# Fitting a Minibinder to a BON Domain

Our target was a BON domain-containing protein from Burkholderiales. The site lay mostly across its beta strands, with loops along the edges.

Here is the target sequence: AQAPQVAPANDDAALAARVKSALVADPELKALPMSVATYRGAVQLSGYVDSEAQMQRALAVTRGVPGVQSIGNDLHVRPR

And here is the 69-residue minibinder we started from: SNGIKLPSKEEIAELEALAEDFKKDLLKTYEEGAKTTGDSPEKIKEKVERSAENPYRFFLASLIKLLNQ

Backbone model:
């Protein structure tokens, strides 16, 4: 093939796995309760972080994952 | 009606199924978060139902944009 072809369902599952792996690999983020949904390169993050800095870090980590085209942010800073 | 391309029935069903499946992940997430927030089971259910609409709406908007450039 000339370039990797993106198949909608299979690529979304792989993308979600990559995003989840990246978040879990990050020491600041791995214990935070977050959910990931993907659709055709769009990524939705939902759940809780403990600070605004952690929120921005989660978005930046997700943005760096190959295949992410756009991000919907439904993360909330929970009180401690 | 004015030339806007709309998602197919299959694409809509795909988004609806995705949002419904996502509720399972959200439930686990909000249950874990409740250890800190103190949310009741009823509050958790409310948040799950409300939050499941976010990926549906976000992905639908993204798809419509893609279809119409």
């Amino acid at each position: 093939a000339q370039a990797p072809q993106v198949a909608p369902a299979n690529d979304d599952a792989a993308l979600a796995a990559r995003v989840k792996s990246a978040l879990v690999a990050d020491p600041e983020l791995k214990a935070l309760p977050m959910s990931v949904a993907t659709y055709r390169g769009a990524v939705q993050l939902s759940g809780y972080v403990d600070s605004e800095a952690q929120m921005q870090r989660a978005l930046a980590v997700t943005r760096g994952v190959p295949g992410v085209q756009s991000i919907g942010n439904d993360l909330h800073v929970r009180p401690r | 009606s004015n030339g806007i391309k709309l998602p197919s029935k299959e694409e809509i069903a795909e988004l609806e199924a995705l949002a419904e499946d996502f509720k399972k992940d959200l439930l686990k997430t909000y249950e874990e978060g409740a250890k800190t927030t103190g949310d009741s089971p009823e509050k958790i259910k409310e948040k799950v139902e409300r939050s499941a609409e976010n990926p549906y709406r976000f992905f639908l908007a993204s798809l419509i944009k893609l279809l119409n450039q």

Every structure and outcome here was computed; none was measured in a lab.

Let's get our bearings. I'll flag target residues as such, and the rest belong to the binder. On the first helix, F22 lay over target S35, V36, A37 and S46, while E14, L15 and L18 gathered around target Y39. On the second, F58 and F59 rested on the strands. In each round, a script made one mutation to the working design, the best one so far.

## T29W

For the T29W variant, predicted binding deteriorated sharply. Threonine had touched target P33 and M34 and hydrogen-bonded to target S35. Tryptophan kept only the proline contact, and D25 also lost its backbone hydrogen bond to that serine. This spot seemed to suit a small polar side chain.

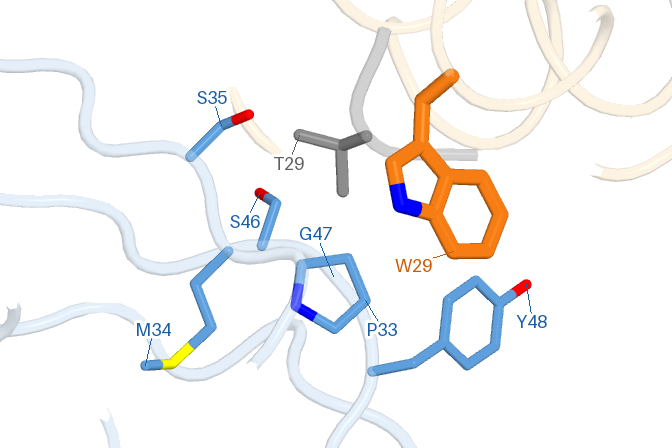
T29W near target P33, M34 and S35, with the old side chain gray, the new one orange and target residues blue. Each close-up shows one of several predicted models, with close polar atoms joined by dashes; the text counts only contacts that most of the models share.

## T36W

Put simply, T36W left the modelled grip about as it was. Tryptophan spread across target P33, Y48 and R78, but gave up threonine's hydrogen bond to that arginine, and E32, T37 and S51 lost contacts too. Gains and losses may have cancelled, and the mutation was not kept.

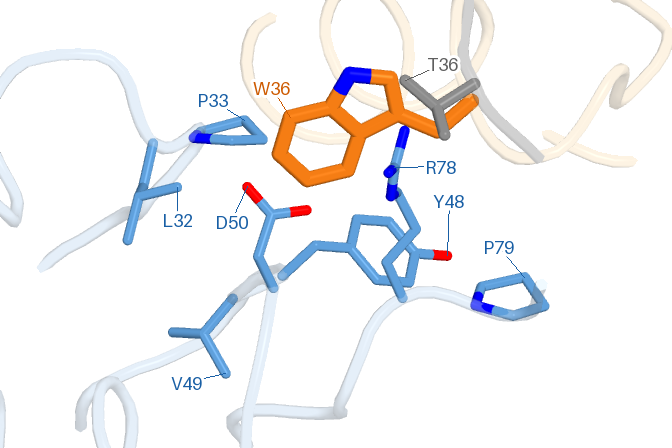
T36W beside target P33, Y48 and R78.

## L26H

Predicted binding strength for L26H was far below the working design's. Both side chains only grazed target S35 and S46, so direct contacts don't explain it. D25, E32 and T37 lost contacts, however, hinting that the more polar histidine disturbed how the helix sat.

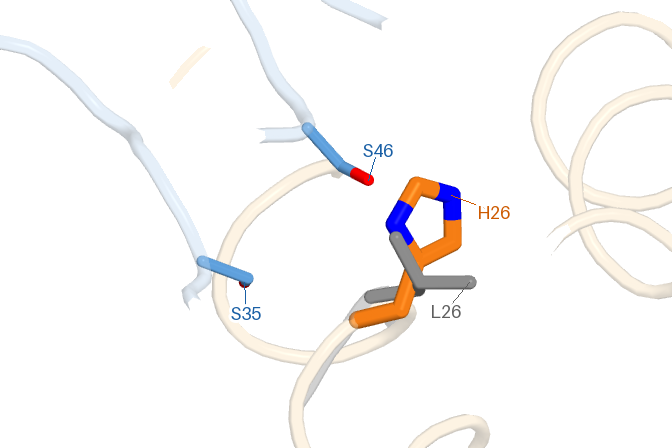
L26H near target S35 and S46.

## N2S

For N2S, binding was predicted to persist roughly unchanged. Neither residue at this loop position made lasting contact with the target, and the asparagine stayed.

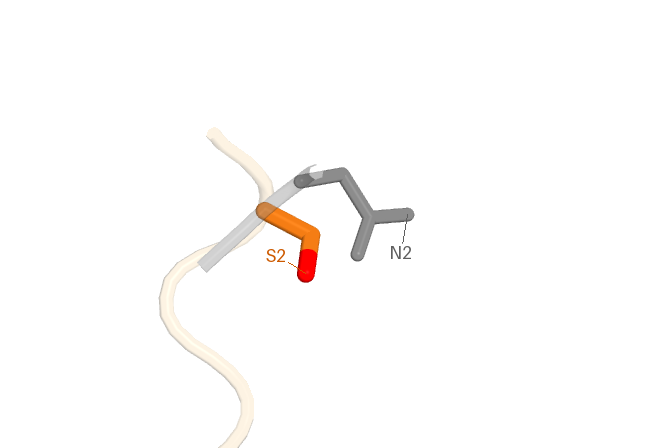
N2S, with no target residue close enough to draw.

## F22W

In short, F22W was expected to make the binder stick much less tightly. Phenylalanine had covered target S35, V36, A37 and S46, whereas tryptophan touched only the alanine. The larger ring presumably could not settle against the strands in the same way.

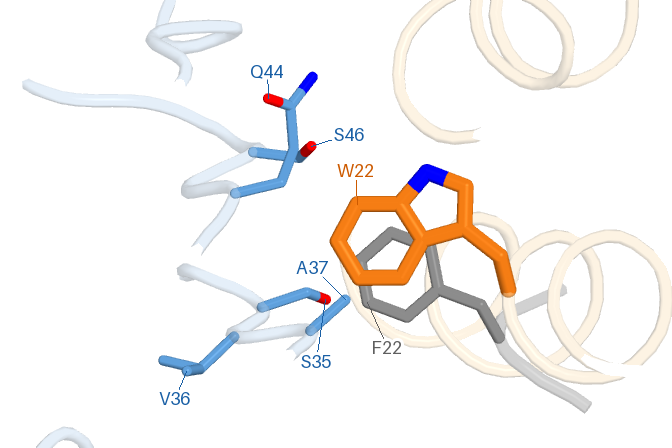
F22W with target S35, V36, A37 and S46.

## F59A

Computed affinity for F59A came out lower than for the working design. The ring had spanned target A37 through Y39 and A42 through Q44. Alanine reached only target Y39, and L18 lost its own contact there. A methyl group was probably too small to cover this patch.

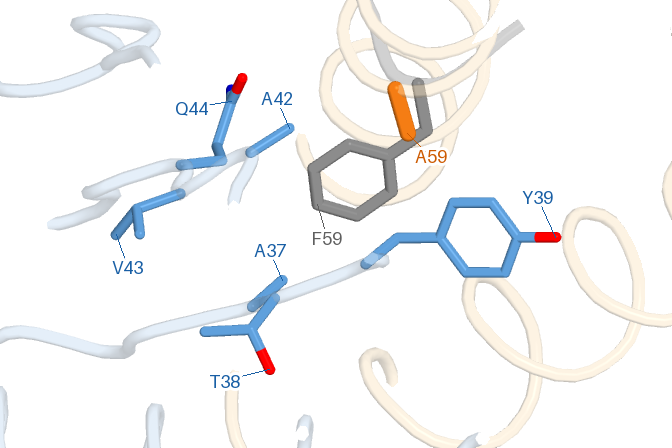
F59A facing target A37, Y39, A42 and Q44.

## F59T

With F59T, predicted binding weakened. Of phenylalanine's broad footprint, threonine likewise retained only target Y39, and L18 again slipped off that tyrosine. A short, branched, polar side chain seemed a poor substitute for a flat nonpolar ring.

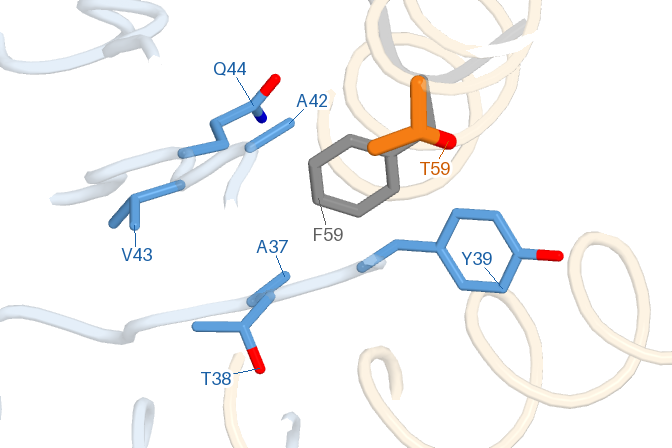
F59T among target A37, Y39, A42 and Q44.

## L63F

Quite simply, L63F loosened the modelled hold. On the second helix, leucine had leaned against target Y39; phenylalanine kept that contact and added target R40. Notice that touching more did not help. The contacts leave this decline unexplained.

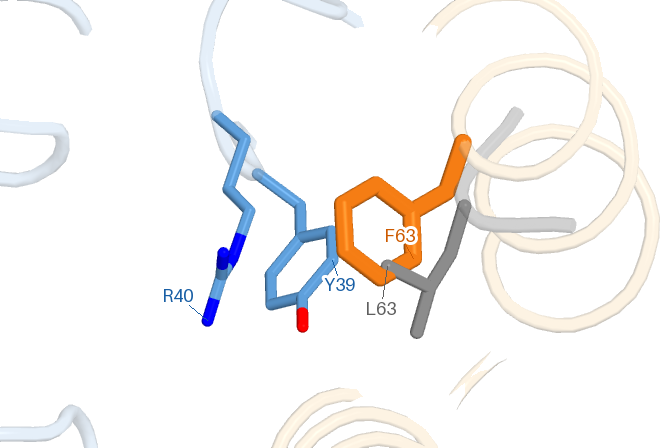
L63F beside target Y39 and R40.

## F58L

Predicted binding strength for F58L was about level with the working design's. Phenylalanine had covered target A42, S70, I71 and G72, while leucine met target A42, Q44 and G72. Another sizeable hydrophobic residue apparently sufficed, even though E11 and E14 lost contacts. We continued with F58.

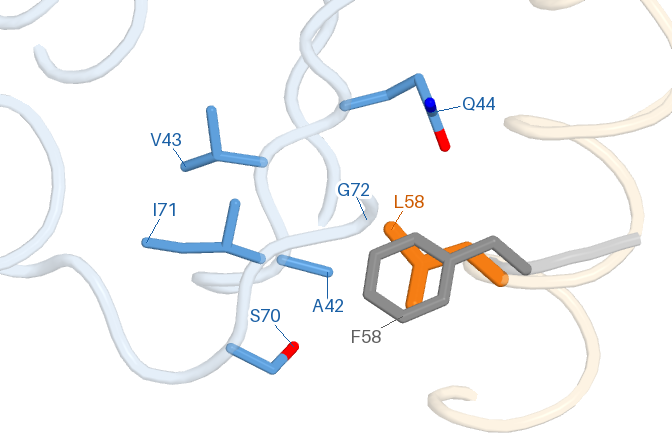
F58L against target A42, Q44, S70 and G72.

## L15Y

For the L15Y variant, computed binding fell steeply. Tyrosine touched target Y39 just as leucine had, but farther away F22 left target S46, T37 left target R78, and N54 lost its hydrogen bond to target D74. Perhaps the extra bulk shifted the binder, a cost that new hydrogen bonds from D25 and S51 did not offset.

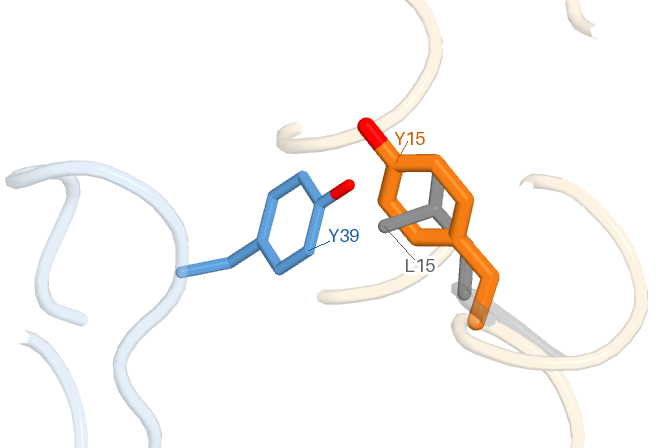
L15Y next to target Y39.

## F58P

Put simply, F58P made the binder stick far less tightly in the prediction. Proline held none of the ring's contacts, and E14 let go of target Y39 and R40. Because proline cannot donate a backbone hydrogen bond, it may also have distorted the second helix.

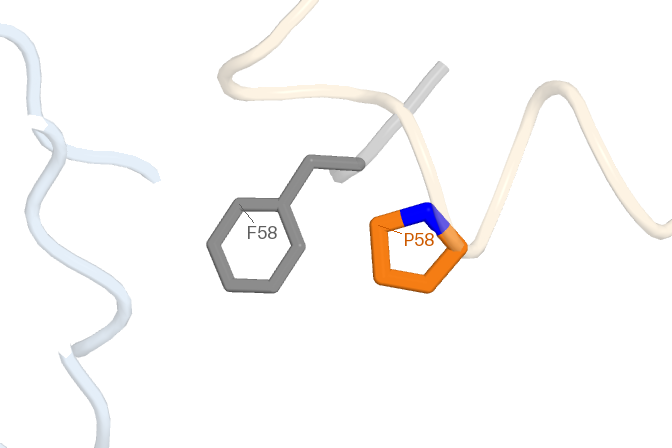
F58P, with the old binder overlaid on the new pose and no target residue close enough to draw.

## F58V

Expected affinity for F58V was below the working design's. Valine made no stable contact where phenylalanine had lain, and N54 parted from target D74. Compare that with leucine: being hydrophobic was apparently not enough without the reach.

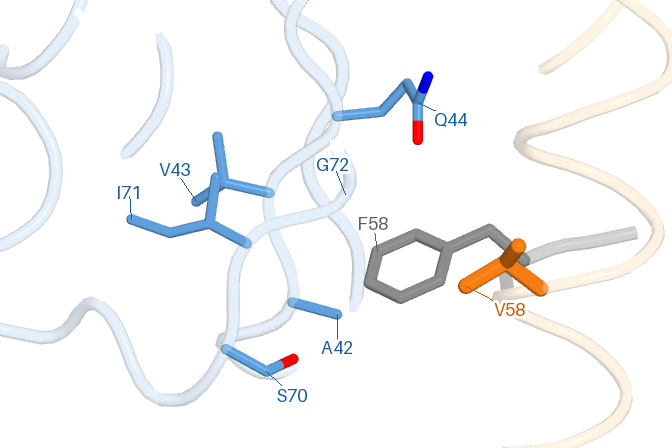
F58V near target A42, S70, I71 and G72.

## F59Y

For F59Y, modelled binding deteriorated. Tyrosine added just a hydroxyl, yet retained only target Y39 from the original patch. F58 picked up target A37 and Y39, while E11 and E14 lost contacts. The snug fit may have left no room for a polar tip.

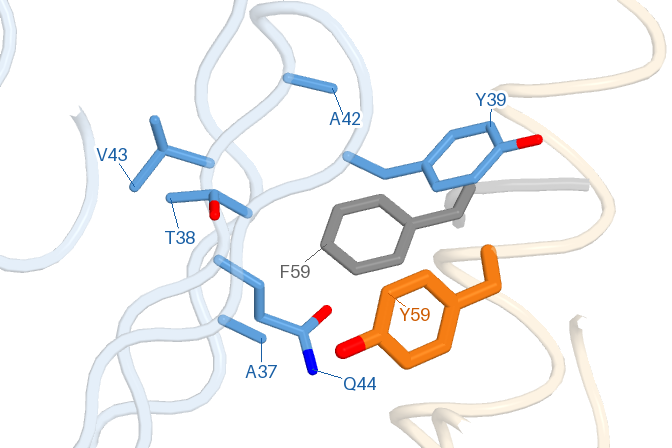
F59Y with target A37, Y39, A42 and Q44.

## F58T

In plain terms, F58T weakened the predicted grip. Threonine exchanged the ring's packing for a hydrogen bond to target Q44, and E14 lost its salt bridge to target R40. The new bond probably could not make up for the lost nonpolar surface.

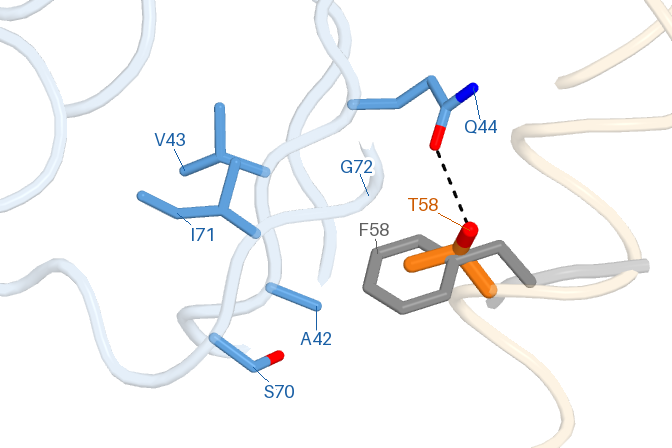
F58T near target A42, Q44 and G72.

## F22G

Computed binding strength for F22G trailed the working design's. With no side chain, glycine abandoned the patch formed by target S35, V36, A37 and S46, and it may have loosened the helix too. Even so, removing this ring cost less than enlarging it had.

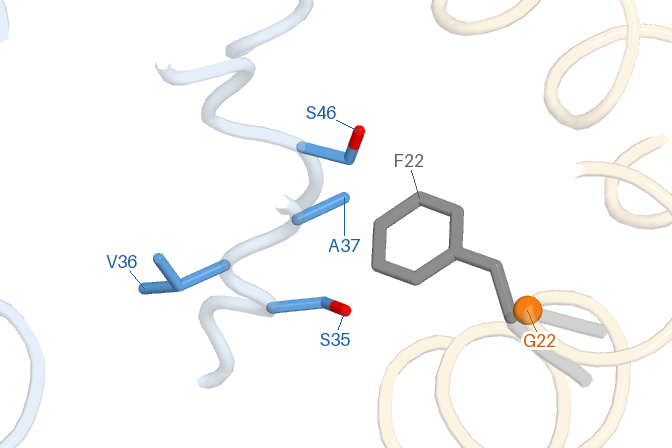
F22G opposite target S35, V36, A37 and S46.

## F59K

With F59K, binding was predicted to decline. Lysine lost the ring's whole footprint, and E14 detached from target Y39 and R40. Burying a charge is costly, though every replacement here, charged or not, seemed to miss phenylalanine's fit.

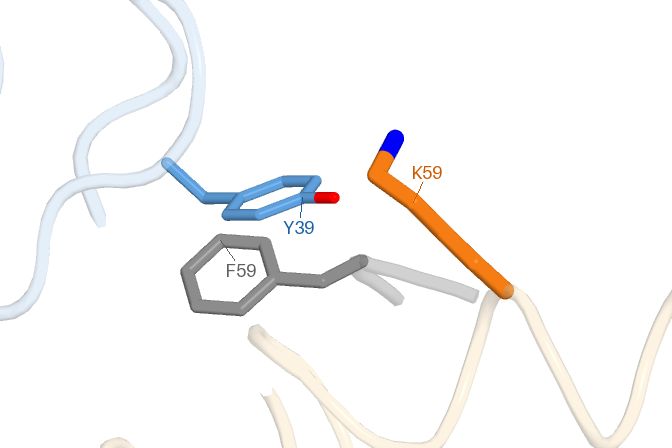
F59K near target Y39, with the old binder overlaid on the new pose.

## T36S

Put simply, T36S was predicted to make the binder stick more tightly. Like threonine, serine touched and hydrogen-bonded to target R78, so the contacts don't explain the gain. One possibility is that an unbranched side chain sat more comfortably in the first helix while keeping the hydroxyl that tryptophan lacked. This became the working design.

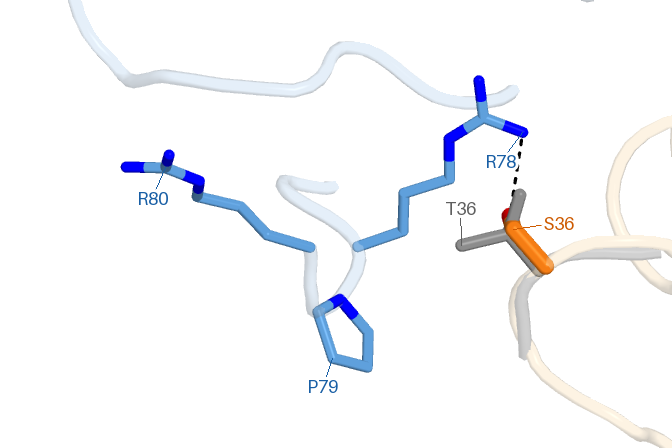
T36S beside target R78, P79 and R80.

## P55M

Predicted binding strength for P55M was higher than for the working design, which now carried T36S. Proline had touched only target Q44; methionine kept that contact and reached target A37. Y30 gained target G47, although F22 stopped packing against target S46, as did N54 against target D74. A flexible nonpolar chain may have filled the space better, and removing proline may have eased the second helix. We kept this mutation too.

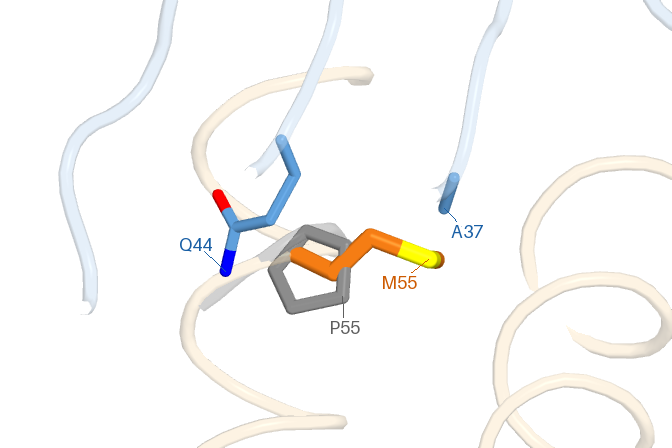
P55M against target A37 and Q44.

## T36S+P55M

So the best design was T36S+P55M, predicted to bind far better than the start, with a confidently modelled interface.

Here is its sequence: SNGIKLPSKEEIAELEALAEDFKKDLLKTYEEGAKSTGDSPEKIKEKVERSAENMYRFFLASLIKLLNQ

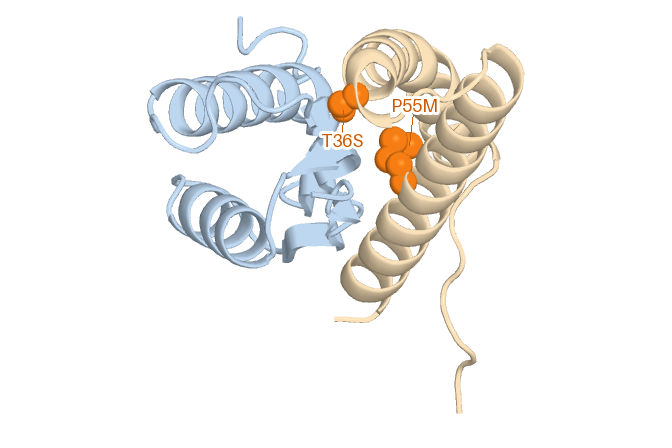
The whole final complex, with the target pale blue, the binder pale orange and the T36S+P55M side chains as orange spheres.

What, then, did this target want from a binder? The predictions favored well-fitted nonpolar side chains across its strands: phenylalanine at binder positions 22 and 59, phenylalanine or leucine at 58, and methionine over proline at 55. Beside target Y39, they preferred leucine at 15 and 63 to the aromatic rings tried. Leucine also beat histidine at 26, despite hardly meeting the target.

Around that core, they favored small hydroxyl-bearing residues, T29 for target S35 and S36 for target R78. E11 and E14 formed salt bridges with target R40, though neither glutamate was tested by mutation.

As for what to avoid, the predictions argued against tryptophan at 22 or 29, glycine at 22, short side chains or proline at 58, and every replacement tried at 59, even tyrosine.